Design review of a minibinder against an SCP2 sterol-binding domain-containing protein

The target is an SCP2 sterol-binding domain-containing protein from Pseudomonadota.

Target sequence: MQDESVLLPGLRKLAQRWEQSGHQLMSRRLEGALGREFRFECHGEEPLFLRLEPNGASVGPALPDRQPHATIAMGAQDWKRVLSGRWSVMTVVLGGRANFPKHERRYIMQLSMVMQALLLLEA

Starting binder sequence: DDEREREAFFREYLDNADDYIAIIKDFVLPLAARRGNEAEVERIIRQFRRFFFHPIRQYLLRVERERRR

Predicted starting complex, target first:
């Protein structure tokens, strides 16, 4: 069986790591991410969401009637680099290959930090 | 003007760099200390500084030099 989604395995990994260790930081530095829903777009696949809660995280299909706090789009190769932990979201933004509404920029900065922290925990 | 907004965005990100580094220290250092692996902690902080902030700082320095010409 072949998994064609670039996003889903990576988002599930982020959710798992959030549940294992992410709550330790929520009370100190990541309060801006609490209760936040992030919409992830990758060319060629359906959008997904990631929601971060104090007691867990969830991943699923992005629903058209929800209003996420932030949306970020990039291509599959860039998502593979980011979700493997080799690049940050901000590296792709610097290269001009990520799209997000400008008014959401602070949430994108927070998302980039949360993702890098969670991905660096692989041990 | 799009260029100015792009510069302002990255400058805001670097202005938050101390907060981002503090998150890494608060989140990573206690876990690594329980494992007794201080070398891994230093590597993670170095990787974070070199690969995530340094390219953005170099971009802004280059833009500033070109503006002065």
């Amino acid at each position: 069986m072949q998994d064609e989604s670039v996003l889903l395995p990576g988002l599930r990994k982020l959710a798992q790591r959030w549940e294992q260790s992410g709550h330790q930081l929520m009370s100190r530095r990541l309060e801006g991410a609490l209760g936040r829903e992030f919409r992830f777009e990758c060319h060629g696949e359906e959008p997904l969401f990631l929601r971060l809660e104090p007691n867990g995280a969830s991943v699923g299909p992005a629903l058209p009637d929800r209003q996420p706090h932030a949306t970020i789009a990039m291509g599959a190769q860039d998502w593979k680099r980011v979700l493997s932990g080799r690049w940050s979201v901000m590296t792709v933004v610097l290269g001009g290959r990520a799209n997000f509404p400008k008014h959401e920029r602070r949430y994108i900065m927070q998302l980039s930090m949360v993702m890098q922290a969670l991905l660096l925990l692989e041990a | 003007d799009d260029e100015r907004e792009r510069e302002a965005f990255f400058r805001e990100y670097l202005d938050n760099a101390d907060d981002y580094i503090a998150i890494i220290k608060d989140f990573v250092l206690p876990l690594a200390a329980r494992r007794g692996n201080e070398a891994e902690v230093e590597r993670i902080i170095r990787q974070f500084r070199r690969f995530f902030f340094h390219p953005i700082r170099q971009y802004l320095l280059r833009v500033e030099r070109e503006r002065r010409r």

All structures and effects described here come from computational prediction, not from measurement.

Within the binder, A22->Q with R35->Q is predicted to leave affinity about where it is in the starting design, which serves as the reference until a variant improves on it. Binder A22 and R35, both in the first helix, only graze target R29 and A123 respectively, and neither glutamine finds a lasting partner. Binder F48 picks up packing against target Q116, to no clear benefit. The edits are not kept.

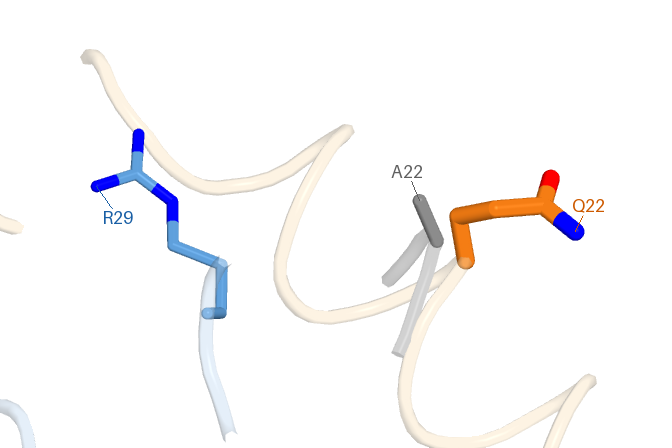
Binder A22->Q beside target R29, with the old side chain in gray, the new one in orange and the target in blue. Here and below, any dashes link polar atoms that lie close in one sampled model; a bond that most other predictions lack is treated as absent in the text.

Binder I44->H is probably looser than the reference, by prediction, and is dropped. In the second helix, I44 makes only light contact with target L120, yet with histidine the complex cannot be modelled reliably. A polar ring may be a poor neighbor for that leucine.

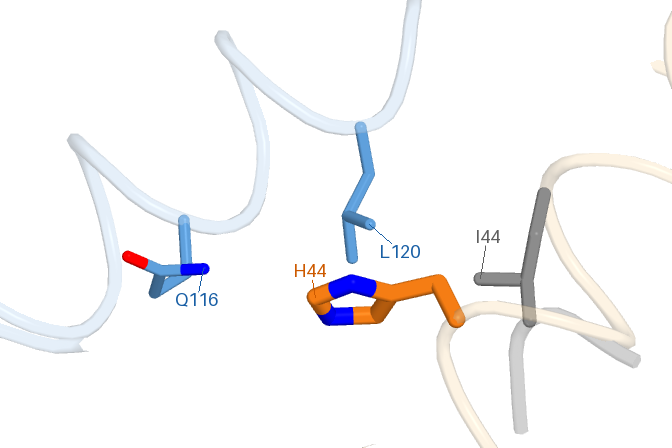
Binder I44->H, overlaid on the reference pose, with target Q116 and L120.

For binder E5->Y with F52->R, the predicted effect on binding is strongly unfavorable. In the reference, E5 forms a salt bridge with target K102, while F52, in the second helix, rests against target S88 and Q116. The variant has no dependable placement and is discarded. The lost charge pair, the charge replacing an aromatic ring, or both could be responsible.

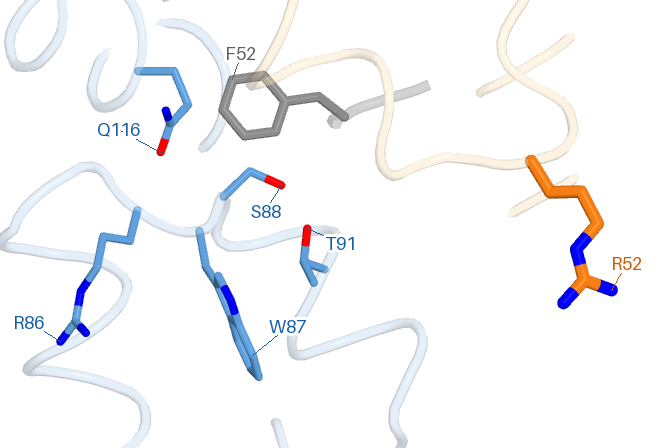
Binder F52->R, overlaid on the reference pose, near target W87, S88 and Q116.

Essentially no change in binding is computed for binder I23->V with D26->N. I23 lies against target R29 and L30, whereas the shorter valine only brushes target L25 and R29. The neutral asparagine gives up the salt bridge from binder D26 to target R29. These first-helix contacts appear dispensable, but thinning them brings no gain, so the reference stands.

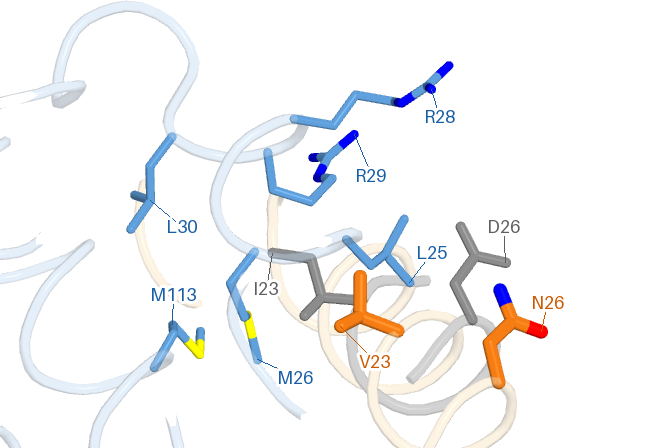
Binder I23->V and D26->N with target L25, R29 and L30.

Within the binder, E40->R with F52->W is not expected to alter affinity appreciably. Neither side chain at position 40 engages the target steadily. Tryptophan keeps the phenylalanine's contacts with target S88 and Q116 and also reaches M113, so there seems to be room for a larger aromatic ring. Neither edit is carried forward.

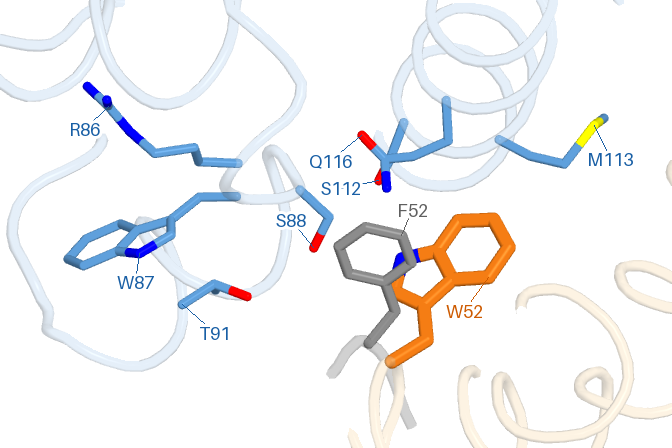
Binder F52->W with target S88, M113 and Q116.

Binder F9->W with Y13->A is modelled as much looser than the reference and is rejected. F9 sits among target M90, V93, F100, R105 and M109, and Y13, a helical turn away, also covers M90 and M109. No convincing complex emerges for the variant. Tryptophan may crowd this largely hydrophobic patch and alanine may leave it uncovered, but the two effects cannot be separated.

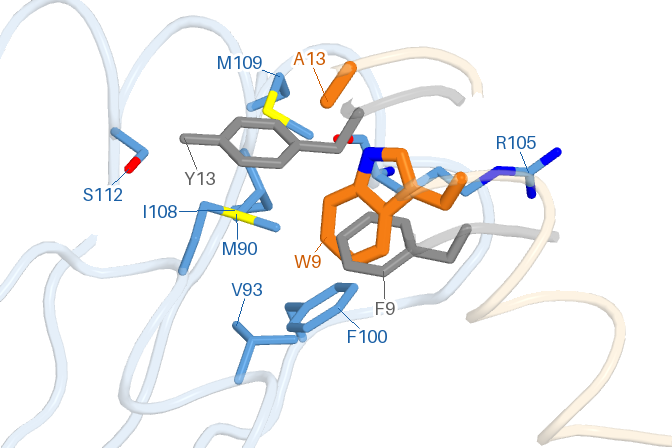
Binder F9->W and Y13->A with target M90, V93, F100 and M109.

For binder Y20->W with R35->N, the predicted effect is neutral. In the first helix, Y20 lies on target M109 and M113; tryptophan keeps M113 and trades M109 for Q110. Asparagine loses the marginal contact with target A123, while binder F27 and F48 add packing against target M26 and Q116 respectively. One aromatic seems to serve about as well as the other, and the reference is unchanged.

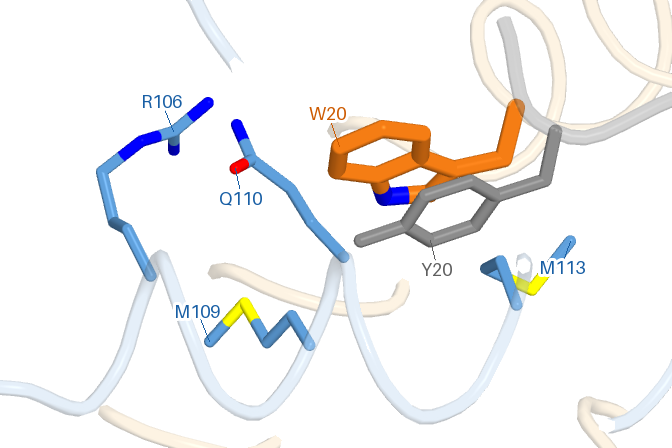
Binder Y20->W with target M109, Q110 and M113.

The computed change in binding for binder F27->R is negligible. The ring, late in the first helix, contacts target L25, A117 and L121. Arginine stays against L25 and hydrogen-bonds to the backbone of target Q24 and M26. Binder N16 also gains a hydrogen bond to target R29, and binder I24 and V28 settle against target L120 and A117. These gains plausibly offset the lost ring, but the edit is not adopted.

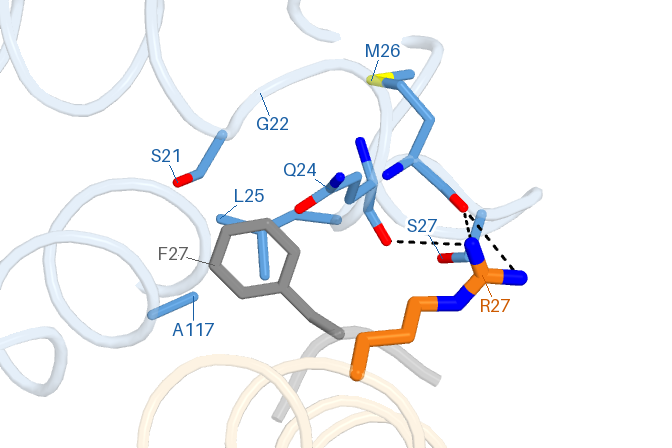
Binder F27->R with target Q24, L25, M26 and A117.

Within the binder, F10->L with E12->K is predicted to decrease affinity sharply. F10 covers target M90, V93 and L94, and E12 forms salt bridges with target R105 and R106 while touching M109. The variant cannot be placed with confidence and is set aside. Lysine facing those arginines would be expected to repel them, although the smaller side chain at position 10 may also cost packing.

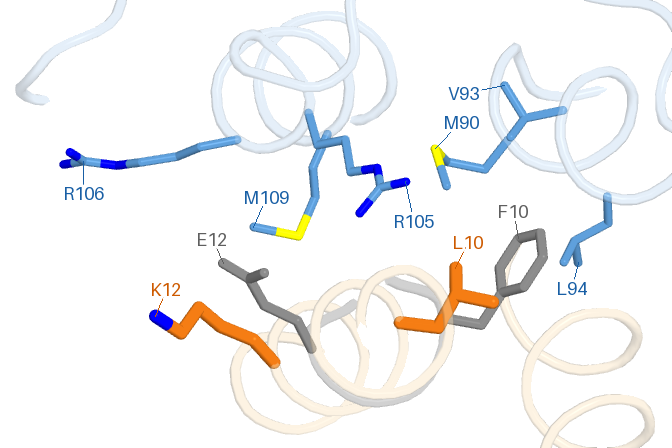
Binder F10->L and E12->K with target M90, L94, R105 and R106.

Binder F10->Y with F52->M is predicted to be far looser than the reference, and it too is dropped without a reliable bound structure. Tyrosine adds a hydroxyl where F10 meets the nonpolar target M90, V93 and L94, and methionine replaces the flat ring against target S88 and Q116 with a flexible chain. Either could account for the loss.

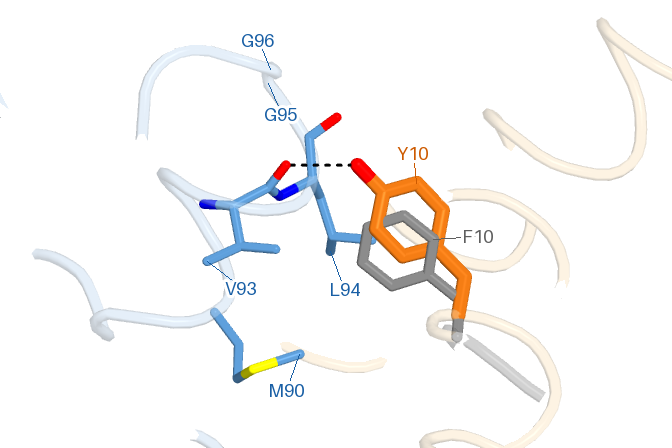
Binder F10->Y with target M90, V93 and L94.

For binder N16->Q, the predicted effect is favorable, and this variant becomes the reference. Midway along the first helix, N16 grazes target M109, and the longer glutamine grazes M113 as well. The binder shifts, bringing its Y13, D19 and F27 against target L94, M113 and Q24 respectively. Binder R6 loses its hydrogen bond to the target L94 backbone, and binder F10 leaves target M90 and V93. The gain likely owes more to this repositioning than to the glutamine's own faint contacts.

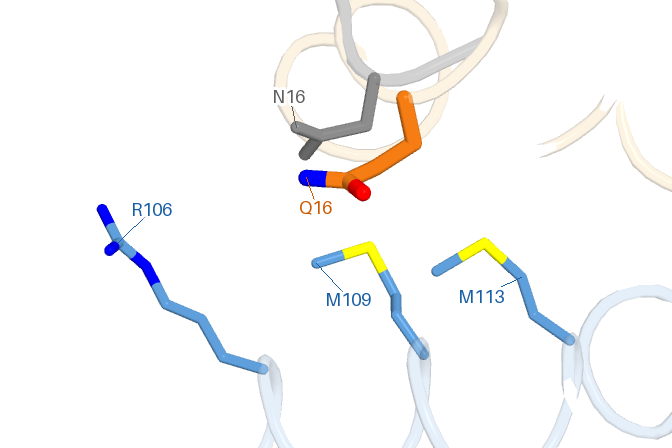
Binder N16->Q with target R106, M109 and M113.

The computed change for binder R35->F is a decrease in binding, so arginine stays. R35 now skims target E122, whereas phenylalanine holds no steady contact. The binder shifts again, losing the new packing of its Y13, D19 and F27 and restoring contacts from its R6 and F10 to target L94 and M90. This partial reversal may explain the loss, though the local contacts do not show why it happens.

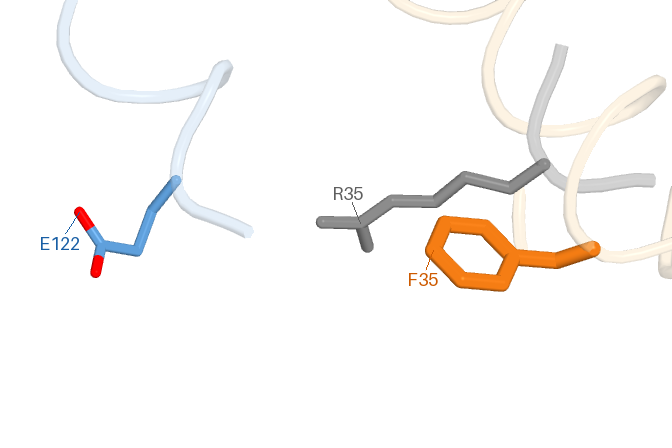
Binder R35->F beside target E122.

Within the binder, Q16->A with Y20->R is predicted to increase affinity greatly, and both edits enter the reference. Y20 only rests on target M113; arginine preserves that packing and adds hydrogen bonds to target S112 and Q116. Alanine retains a light touch on M113. Binder F9, Y13 and R43 gain packing against target L94, M109 and A123, while binder F10, E12 and R50 lose contacts with target L94, M109 and R86. Arginine's long stem and polar tip seem suited to this mixed surface, and alanine may give it room, but neither edit is tested alone.

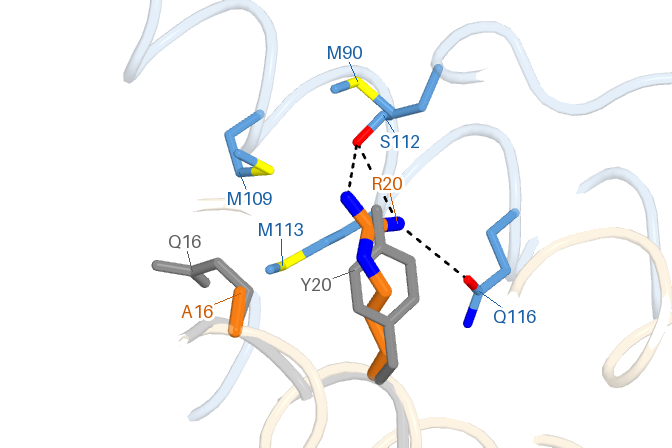
Binder Y20->R and Q16->A with target M109, S112, M113 and Q116.

Binder R20->L with Q47->R is modelled as much looser than the reference and is not kept. Leucine lies against target M113 and Q116 but cannot make the hydrogen bonds to S112 and Q116. In the second helix, R47 keeps the glutamine's bond to the target G85 backbone and adds one to the L119 backbone, but gives up packing against L120. Binder R43 also loses hold of target L120 and A123. The result fits a need for polar contacts at position 20, though the disturbance around L120 may contribute.

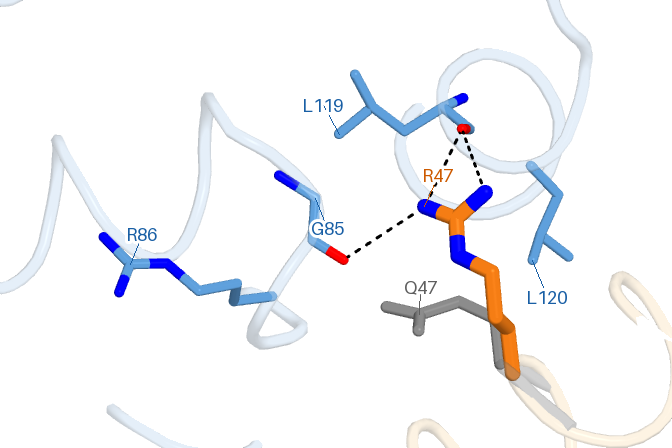
Binder Q47->R with target G85, L119 and L120.

For binder F9->T with P55->H, the predicted effect is strongly unfavorable, and the reference stands. F9 nestles among target M90, V93, L94, F100, R105, I108 and M109, whereas threonine reaches only R105, with packing and a hydrogen bond. In the second helix, histidine keeps the proline's contacts with target M90 and T91, adds L94 and hydrogen-bonds to T91. Elsewhere, binder R20 loses its bond to target Q116, and binder E40 approaches the like-charged target E122. Vacating the hydrophobic patch is a likely cause, but the histidine may share the blame.

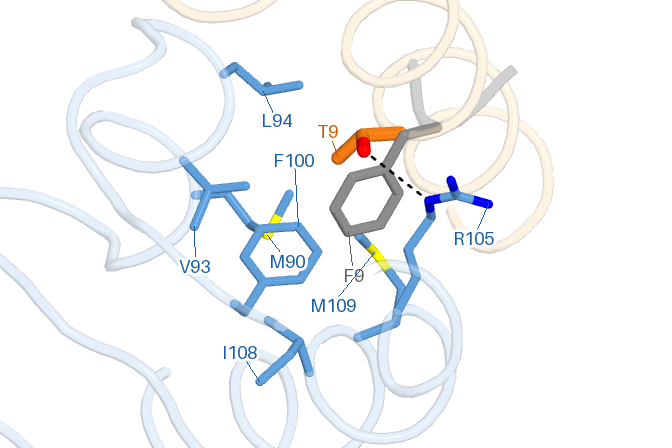
Binder F9->T with target V93, F100, R105 and M109.

An increase in binding is computed for binder F9->L with Q58->A, which becomes the reference. Leucine keeps target V93, L94, F100 and R105 while releasing M90, I108 and M109. Alanine, in the second helix, touches target T91 as the glutamine does. Binder R35 gains a hydrogen bond to the target E122 backbone and binder R43 a salt bridge to its side chain, although binder R20 loses its bond to target Q116. Unlike threonine, leucine still covers the nonpolar patch, and the smaller side chains may let the helices seat better; neither edit can be credited alone.

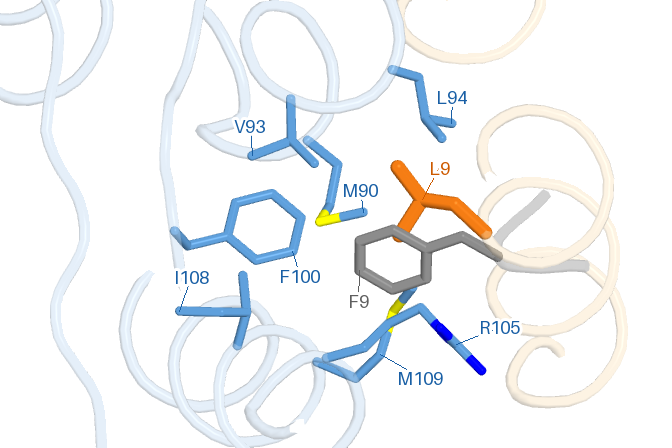
Binder F9->L with target V93, L94, F100 and R105.

Within the binder, F51->N is predicted to leave affinity about the same and is not adopted. In the second helix, F51 spreads across target G85, W87, S88, Q116, L119 and L120, while asparagine offers only a hydrogen bond to the G85 backbone. Binder F27 and H54 also lose contacts with target Q24 and T91. The contacts do not explain why so much packing can go at no evident cost.

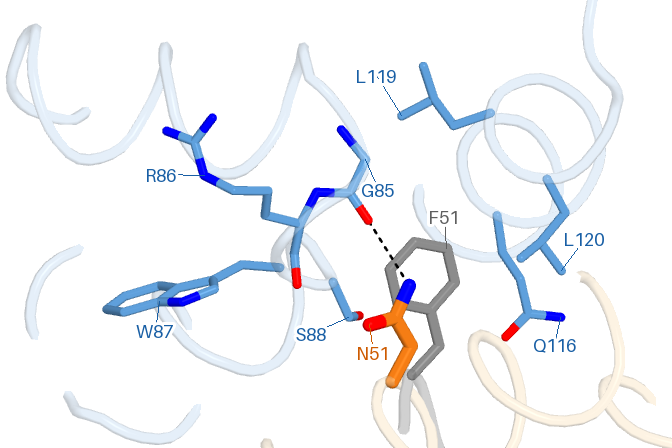
Binder F51->N with target G85, W87, S88, Q116 and L120.

The best design overall carries F9->L, N16->A, Y20->R and Q58->A. It is predicted to bind far better than the starting design, with a confidently modelled interface.

Final binder sequence: DDEREREALFREYLDAADDRIAIIKDFVLPLAARRGNEAEVERIIRQFRRFFFHPIRAYLLRVERERRR

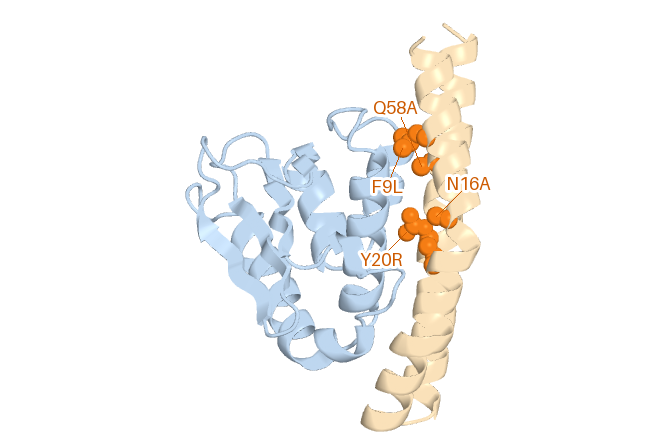
The final complex, with the target in pale blue, the binder in pale orange and side chains that differ from the start as orange spheres.

The predictions favor a first helix that covers target M90, V93, L94, F100 and M109 with hydrophobic side chains: leucine at binder position 9, phenylalanine at 10 and tyrosine at 13. Beside these, binder E5 and E12 match the positive charges of target K102 and R105. Arginine at binder position 20, paired with alanine at 16, suits target M113 and neighboring S112. On the second helix, the favored design keeps I44 and Q47 against target L120, an aromatic ring at 52 and alanine at 58, with binder R35 and R43 engaging target E122.

The predictions disfavor histidine at binder position 44 and phenylalanine at 35. Less certainly, because the edits come in pairs, they argue against threonine or tryptophan at 9, replacing F10, trimming Y13, removing the acids at 5 and 12, leucine at 20, arginine at 47, arginine or methionine at 52, and histidine at 55. Binder positions 22, 23, 26, 27, 40 and 51 tolerate the substitutions tried, so extensive modelled contact, as at 27 and 51, does not by itself make a side chain essential.